# Nanobody mutations against a PemK/MazF family toxin

The target is a bacterial type II toxin-antitoxin system toxin of the PemK/MazF family.

Target sequence: MIHQGDIILVDLNPVKGHEEGKKRPVLVVSNDDFIKFTRNLVKLVPISSTKNDFPLHIPLPKSLKTKGVVLTQHERTVDINARGYRFIEKVPDDFLNKVITILKTMY

Starting nanobody, numbered sequentially rather than by an antibody scheme: QVQLQESGGGLVQAGGSLRVSCAASGRIDDNDTMAWFRQAPGKEREFLAAMWDRRETDYGDSVRGRFTISRDYAKNSVDLQLDGLRPEDTAVYYCAAAEGYINADEEEEYKYWGQGTQVTVSS

Co-folded model of the target and the binder:
């Protein structure tokens, strides 16, 4: 079961008429009640190795298996039931709170 | 410091098969990402295939169904089986590695690169 704060490996690319996609680590930012109510719609933020100091790019803690920065400006919603995914790890609560705080600035 | 060395390139006829291998110095952590890219003359480097840990793989659109990435634990290598080769597959094939889970299709995320092995597909 997917929870807020999970990093998962998932194919985010649109379907193109062939089964094509690129799997990517992403951070789950929707809370558990939203995921349950919507029957696994999940709000995600992508992770990348971008090097700029843009304020919406939040570096992952170095202790994690996953490397890169969270791109909060590229939040998206996916139906995770329609996609395979694999759990990688859970981020520390203080990191999650930082990401959520920044996401809230956009609403 | 990890060193990567590709081997297995060569000349092959269209429709043929070839296996390229990437040997790594030292152990590759199960959490690391390994990938194959290629670069044809005058083109940007193109993502071909990646492997995170022992179970998850992914492929570039142009090679899905034709190329297969696999790991040989006895040789400490990551191999790419090239089937159904076409003249447009002619390129230098590069192995790459990064620590941890990363976006495998983005070449900027890789810290370690081999020197490449030439694959030439004749018509």
């Amino acid at each position: 079961m997917i929870h807020q704060g999970d990093i998962i490996l998932v194919d985010l690319n649109p379907v193109k008429g062939h089964e094509e996609g690129k799997k990517r680590p992403v951070l789950v930012v929707s809370n558990d009640d939203f995921i349950k109510f919507t029957r696994n719609l999940v709000k995600l933020v992508p992770i990348s190795s971008t090097k700029n100091d843009f304020p919406l790019h939040i570096p992952l803690p170095k202790s994690l298996k996953t490397k890169g920065v969270v791109l909060t400006q590229h939040e998206r919603t996916v139906d995770i039931n329609a996609r395979g995914y694999r759990f990688i790890e859970k981020v520390p609560d203080d990191f999650l709170n930082k990401v959520i705080t920044i996401l809230k600035t956009m609403y | 410091q990890v060193q990567l060395q590709e081997s297995g390139g060569g000349l092959v006829q269209a429709g043929g098969s070839l296996r390229v291998s990437c040997a790594a110095s030292g152990r590759i952590d199960d959490n690391d990402t390994m990938a194959w890219f290629r670069q044809a003359p005058g083109k940007e480097r193109e993502f071909l295939a990646a492997m995170w840990d022992r179970r998850e793989t992914d492929y570039g659109d142009s090679v899905r169904g034709r190329f297969t990435i696999s790991r040989d634990y006895a040789k400490n290598s990551v191999d790419l089986q090239l089937d159904g080769l076409r003249p447009e597959d002619t390129a230098v094939y590069y192995c790459a590695a990064a620590e941890g889970y990363i976006n495998a299709d983005e070449e900027e995320e890789y810290k370690y690169w081999g020197q490449g092995t030439q694959v030439t597909v004749s018509s």

All structures and outcomes here were computed, not measured, and real binding may differ.

## Candidate 1

The nanobody received N31→D in CDR1 and W52→Y in CDR2. N31 had rested against target K65, and W52 against target L9 and K23.

The candidate ranked better and became the running best. Both positions kept their partners, and Y52 added a hydrogen bond to the K23 backbone. That bond, or the new negative charge near K65, may have helped.

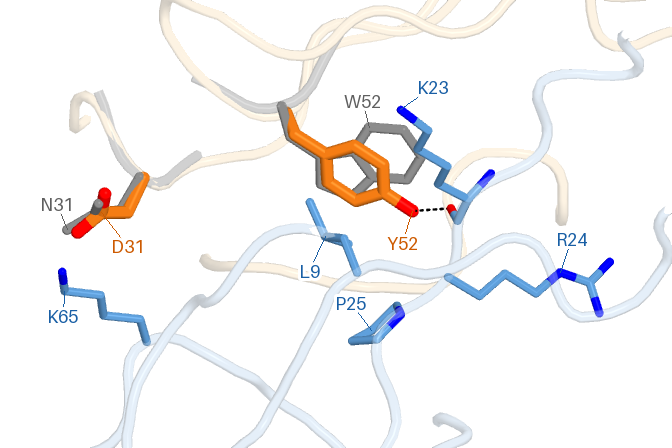
W52→Y and N31→D near L9, K23 and K65, with old side chains gray, new ones orange and target residues blue. Dashes in these pictures mark polar contacts in a single prediction; the text goes by what most predictions agree on, which may be fewer bonds.

## Candidate 2

I102→R and E108→D changed CDR3, where I102 had grazed target P25 and K67, and E108 target S49.

This pair ranked worse. R102 hydrogen-bonded to S49 but lay against K67, perhaps at the cost of charge repulsion. D108 only brushed target T50.

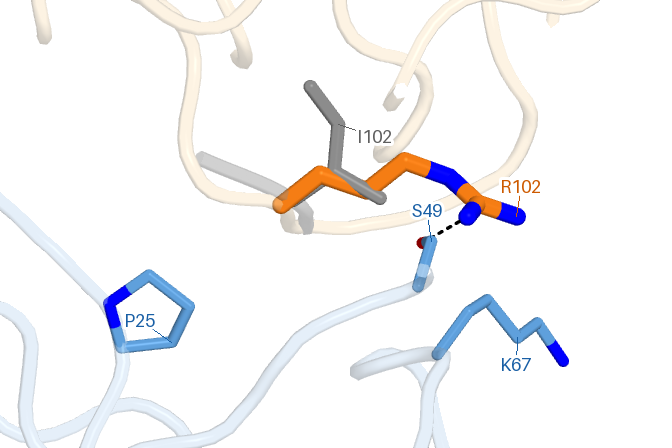
I102→R near target P25, S49 and K67.

## Candidate 3

Next came D31→R and G100→E. D31 had contacted target K65, while G100 skimmed K65 and K67.

A far weaker binder was expected, and the model could not place it reliably. Arginine may have repelled K65, or glutamate crowded the loop.

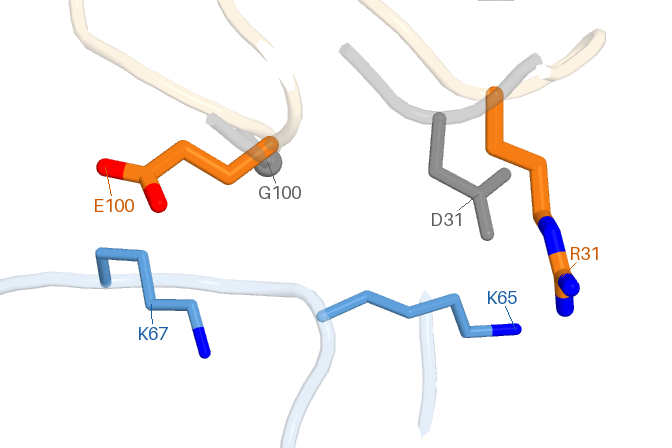
D31→R and G100→E near target K65 and K67.

## Candidate 4

G100→T, Y101→S and E106→S all altered CDR3. Beside the lightly engaged G100, Y101 had contacted target L9, K65, T66 and I88, hydrogen-bonded to R86, and paired backbones with K65 and K67. E106 had formed a salt bridge with target R24.

The candidate ranked far worse, with no dependable binding geometry. Losing the ring or the salt bridge could explain this, as could replacing glycine.

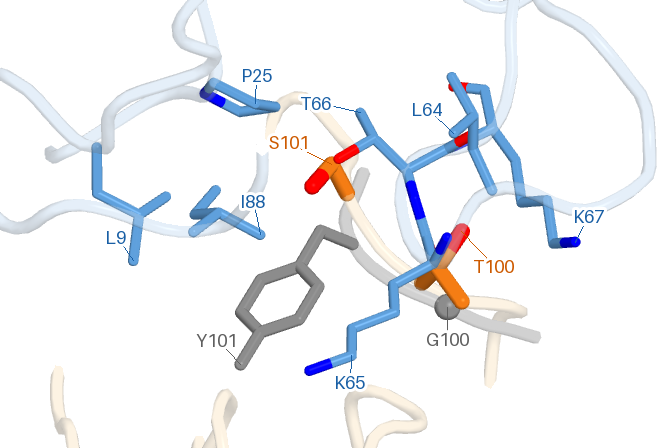
Y101→S and G100→T, laid onto the earlier pose, near target L9, K65 and I88.

## Candidate 5

E56→W and D58→N in CDR2 accompanied N103→D in CDR3. E56 had touched target L9 and salt-bridged K23, D58 had bonded to the K23 backbone, and N103 had contacted target R24 and the I47 backbone.

Expected to be a stronger binder, this became the running best. In a shifted pose, W56 spread across target L9, V10, K23, Y85 and R86. D103 salt-bridged R24 and hydrogen-bonded to S48 and S49. N58 kept its backbone bond, while Y52 lost its own. Broader burial and better charge pairing plausibly contributed.

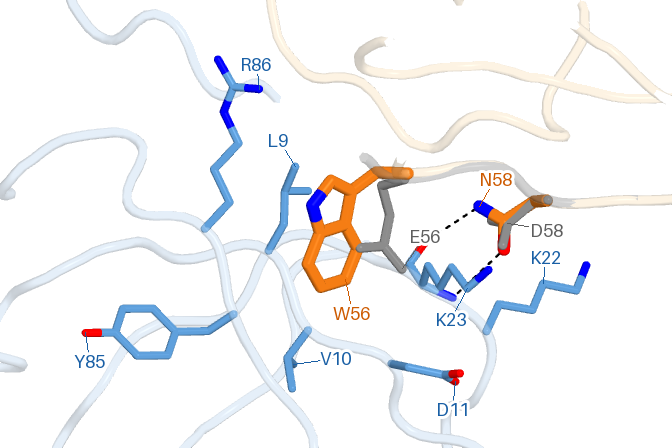
E56→W and D58→N near target L9, K23 and Y85, with the old binder laid onto the new pose.

## Candidate 6

D53→F replaced a CDR2 residue salt-bridged to target R86, and E106→L one that now only grazed target S49.

The ranking was worse. F53 still touched R86 without the charge pairing, L106 gained nothing, and binder D103 lost a bond to S49. These polar sites seemed poorly served by hydrophobic groups.

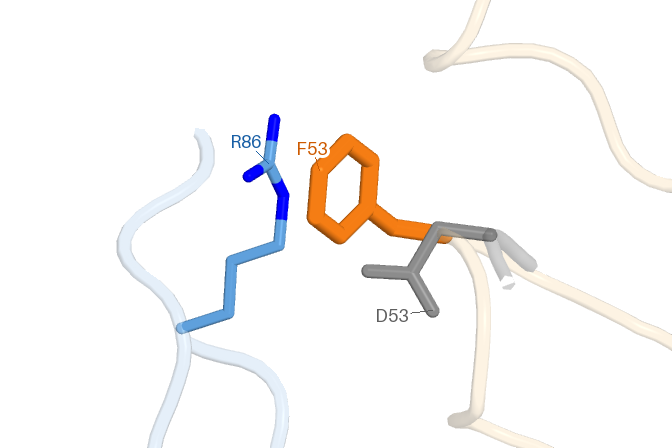
D53→F beside target R86.

## Candidate 7

T57→I was combined with E106→D. T57 had made a backbone hydrogen bond to target K23, and E106 had been marginally in contact with target S49.

This candidate ranked better and took over as the running best. I57 preserved the backbone bond, D106 hydrogen-bonded to S49, and binder Y101 regained its bond to target R86. The shorter acid may have suited S49, though neither mutation was tested alone.

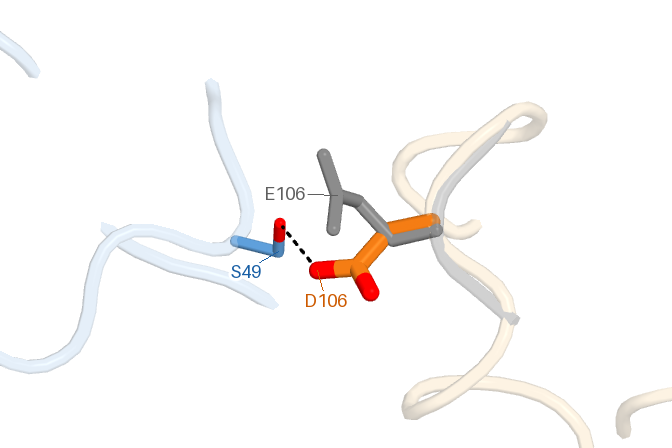
E106→D beside target S49.

## Candidate 8

I57→T was tried with Y101→H and I102→T. I57 had bonded to target K23, Y101 had spanned the patch around target L9 and I88, and I102 had leaned on target K67.

The result was expected to be a far weaker binder. Backbone bonds survived, but H101 lost the R86 bond and its packing against K65 and T66, and T102 hardly reached K67. The smaller side chains probably left the surface underfilled.

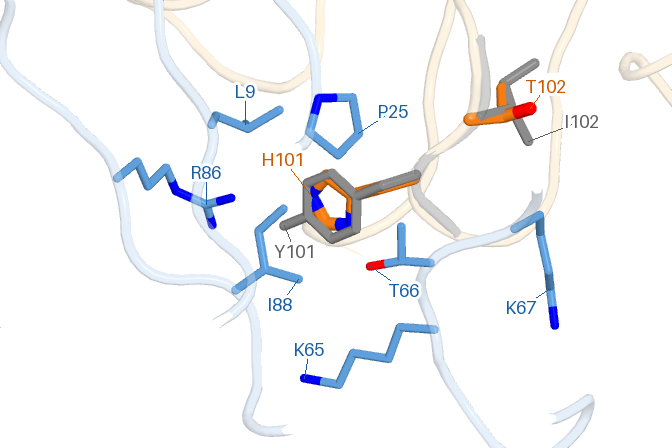
Y101→H and I102→T near target L9, K67, R86 and I88.

## Candidate 9

E99→Q changed a residue at the fringe of target K67, and Y101→P one whose backbone paired with target K65 and K67.

Together they ranked far worse. Q99 stayed peripheral. P101 lost the K65 backbone bond, consistent with proline's missing amide hydrogen, along with the contacts to target L9 and R86.

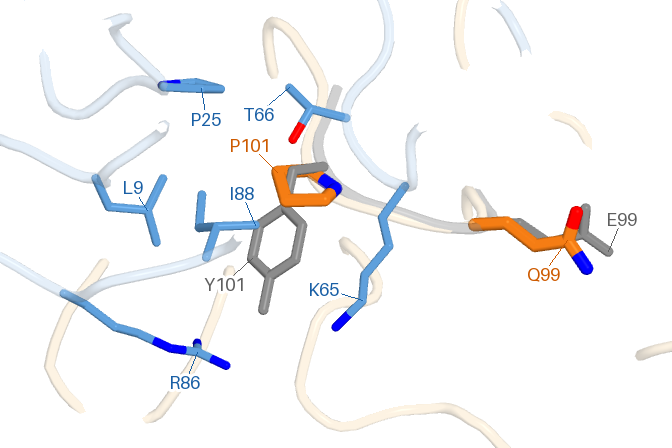
Y101→P and E99→Q near target L9, K65, T66 and I88.

## Candidate 10

The mutations were W56→D and D103→N. W56 had covered the target surface from L9 to Y85, and D103 had engaged target R24, S48 and S49.

A far worse ranking followed, and the pose moved. D56 salt-bridged target K23 and R86 but gave up V10, G84 and Y85, while N103 held only R24. The new charge pairs apparently could not make up for the losses.

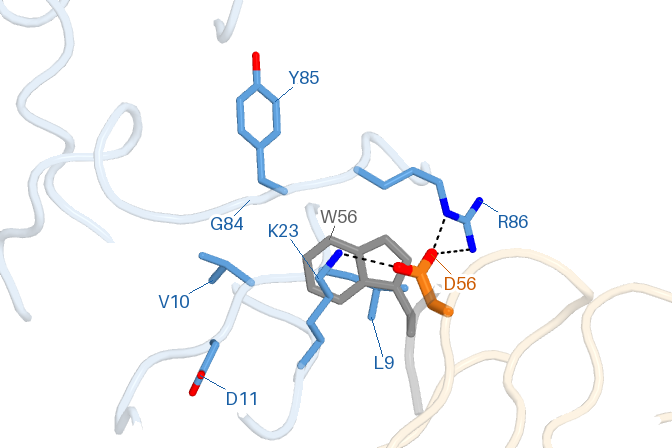
W56→D near target L9, K23, Y85 and R86.

## Candidate 11

Y52→F, D53→F and D103→L replaced residues that had touched target L9, salt-bridged R86 and salt-bridged R24, respectively.

The candidate was expected to be a far weaker binder, and its placement was uncertain. Leaving both arginines without their acidic partners was a likely cause.

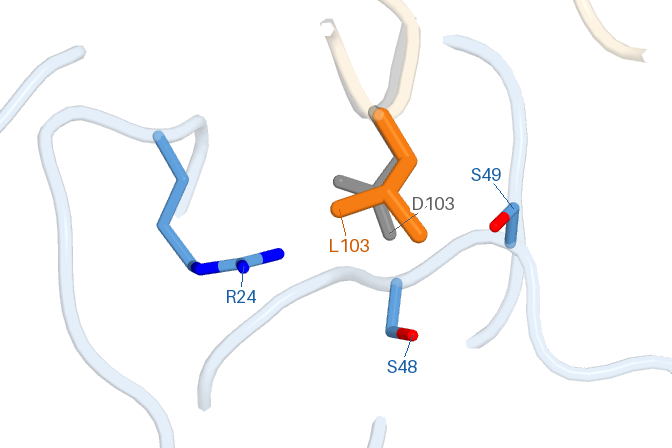
D103→L, laid onto the earlier pose, near target R24, S48 and S49.

## Candidate 12

N58→W came with G100→T and I102→V. N58 had bonded to the target's K23 backbone, G100 had brushed K65, and I102 had contacted K67.

It ranked far worse and yielded no trustworthy complex. Tryptophan may have been too bulky beside K23, but the CDR3 mutations could also have mattered.

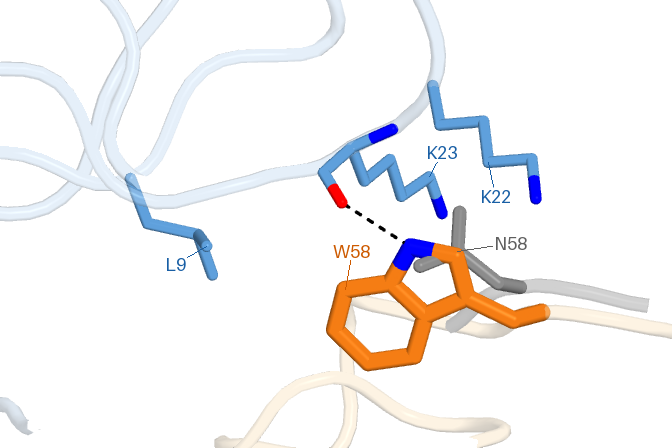
N58→W near target L9, K22 and K23.

## Candidate 13

Y101→M and D103→S replaced the ring lying against target L9 and I88 and the acid paired with target R24.

The expectation was a far weaker binder, without a settled pose. Methionine lacks tyrosine's flat ring and hydroxyl, and serine cannot form a salt bridge, so either may have been responsible.

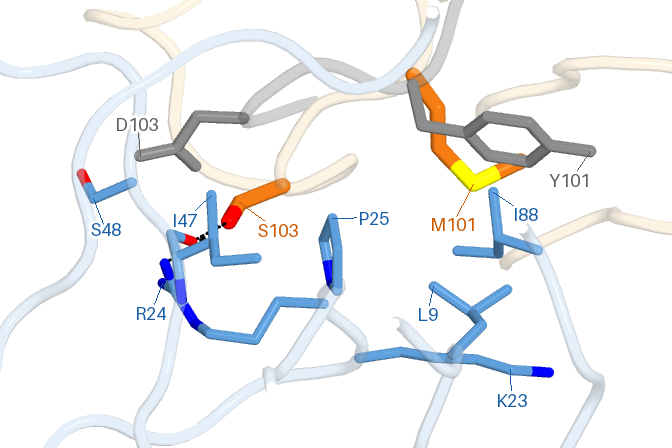
Y101→M and D103→S near target L9, R24, S48 and I88.

## Candidate 14

N58→W was paired with I102→Y, at positions that had contacted target K23 and K67, respectively.

The pair ranked far worse, and docking was unreliable. As in candidate 12, crowding at position 58 was a possible but unisolated cause.

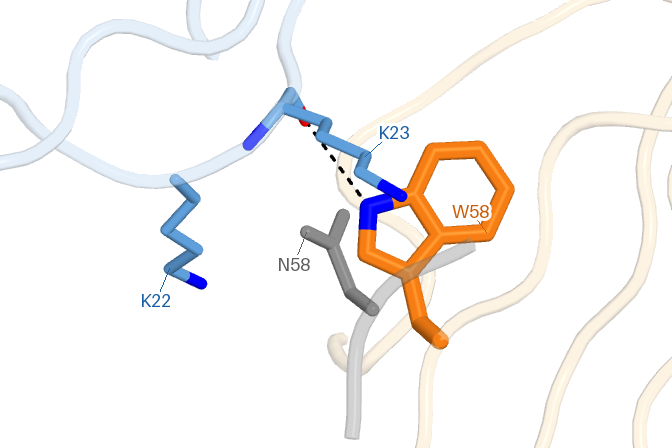
N58→W near target K22 and K23.

## Candidate 15

D53→N and D103→Q neutralized the partners of target R86 and R24, while I57→L changed a residue backbone-bonded to target K23.

This combination was expected to be a far weaker binder, with no clear pose. Amides can hydrogen-bond, but probably could not substitute for the charges.

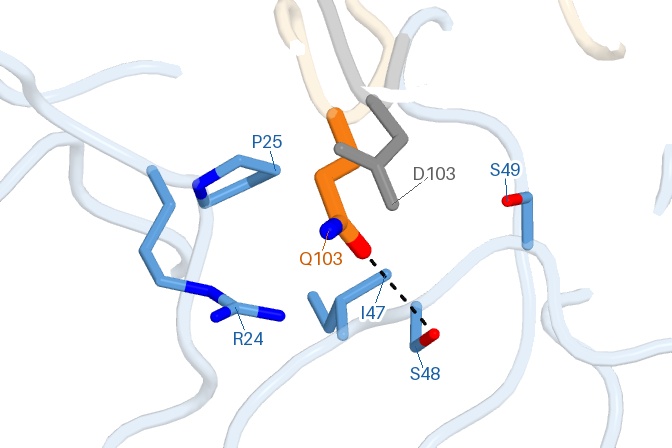
D103→Q near target R24, S48 and S49.

## Candidate 16

D31→P, I57→T and D105→G were made together. D31 had by now formed a salt bridge with target K65, I57 had bonded to K23, and D105 had salt-bridged K22.

The candidate ranked far worse and could not be positioned with confidence. Lost charge pairs or altered loop flexibility might account for it.

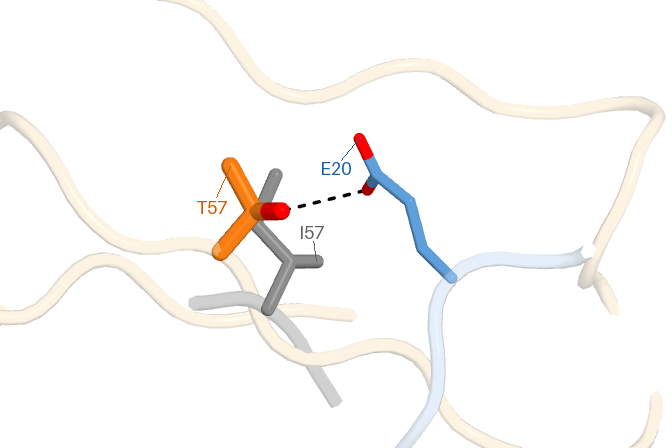
I57→T near target E20.

## Candidate 17

Y52→W and N58→D restored two starting residues. Y52 had rested on target L9, and N58 had bonded to the target's K23 backbone.

The reversion ranked far worse. Both positions kept their contacts, although binder Y101 lost packing against K65 and D103 lost a bond to S49 while gaining a salt bridge with K22. The contacts did not explain so large a drop.

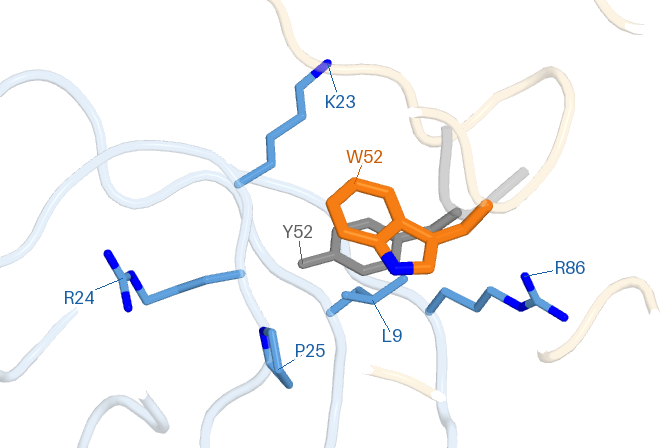
Y52→W near target L9, K23 and R86.

## Candidate 18

N58→K, Y101→M and D106→Y changed residues that had hydrogen-bonded to target K23, R86 and S49, respectively.

A far weaker binder was expected, and no reliable pose emerged. K58 may have repelled the target's lysines, and the other mutations may have disrupted CDR3's fit.

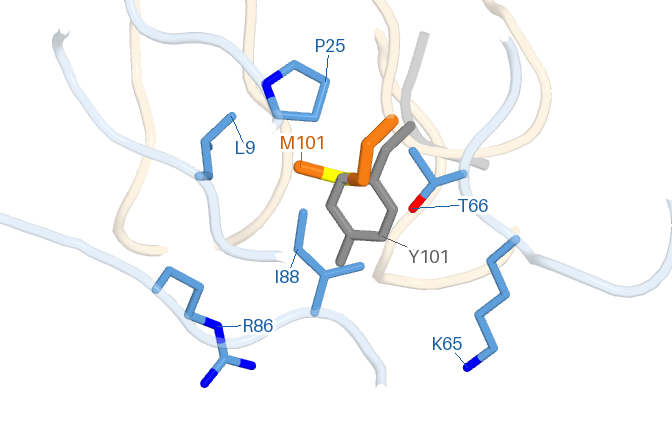
Y101→M near target L9, T66, R86 and I88.

## What the predictions favor

Candidate 7 was the best overall, ranking far better than the start with a confidently predicted interface. It carried N31→D, W52→Y, E56→W, T57→I, D58→N, N103→D and E106→D.

Final sequence: QVQLQESGGGLVQAGGSLRVSCAASGRIDDDDTMAWFRQAPGKEREFLAAMYDRRWINYGDSVRGRFTISRDYAKNSVDLQLDGLRPEDTAVYYCAAAEGYIDADDEEEYKYWGQGTQVTVSS

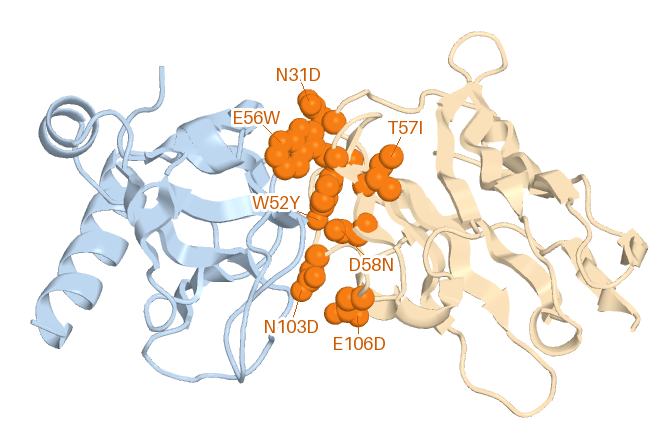
The final complex, with the target pale blue, the binder pale orange and side chains differing from the start as orange spheres.

Because mutations always came in groups, preferences at single positions remain inferences. The predictions favored aromatic side chains around target L9: binder Y52, W56 extending to V10 and Y85, and Y101 extending to T66 and I88. Every candidate that replaced Y101 ranked far worse.

They also favored acids facing the target's positive charges, with binder D31 at K65, D53 at R86, D103 at R24, D105 at K22 and E109 at K51. Short acids at 103 and 106 supplied hydrogen bonds around target S49. Binder I57 and N58 held target K23 through hydrogen bonds involving the backbone, while I102 rested against K67.

The changes to avoid, by these predictions, were shrinking the rings at 56 and 101, neutralizing the paired acids, placing positive charges near the target's lysines, and adding bulk at 58 or 100.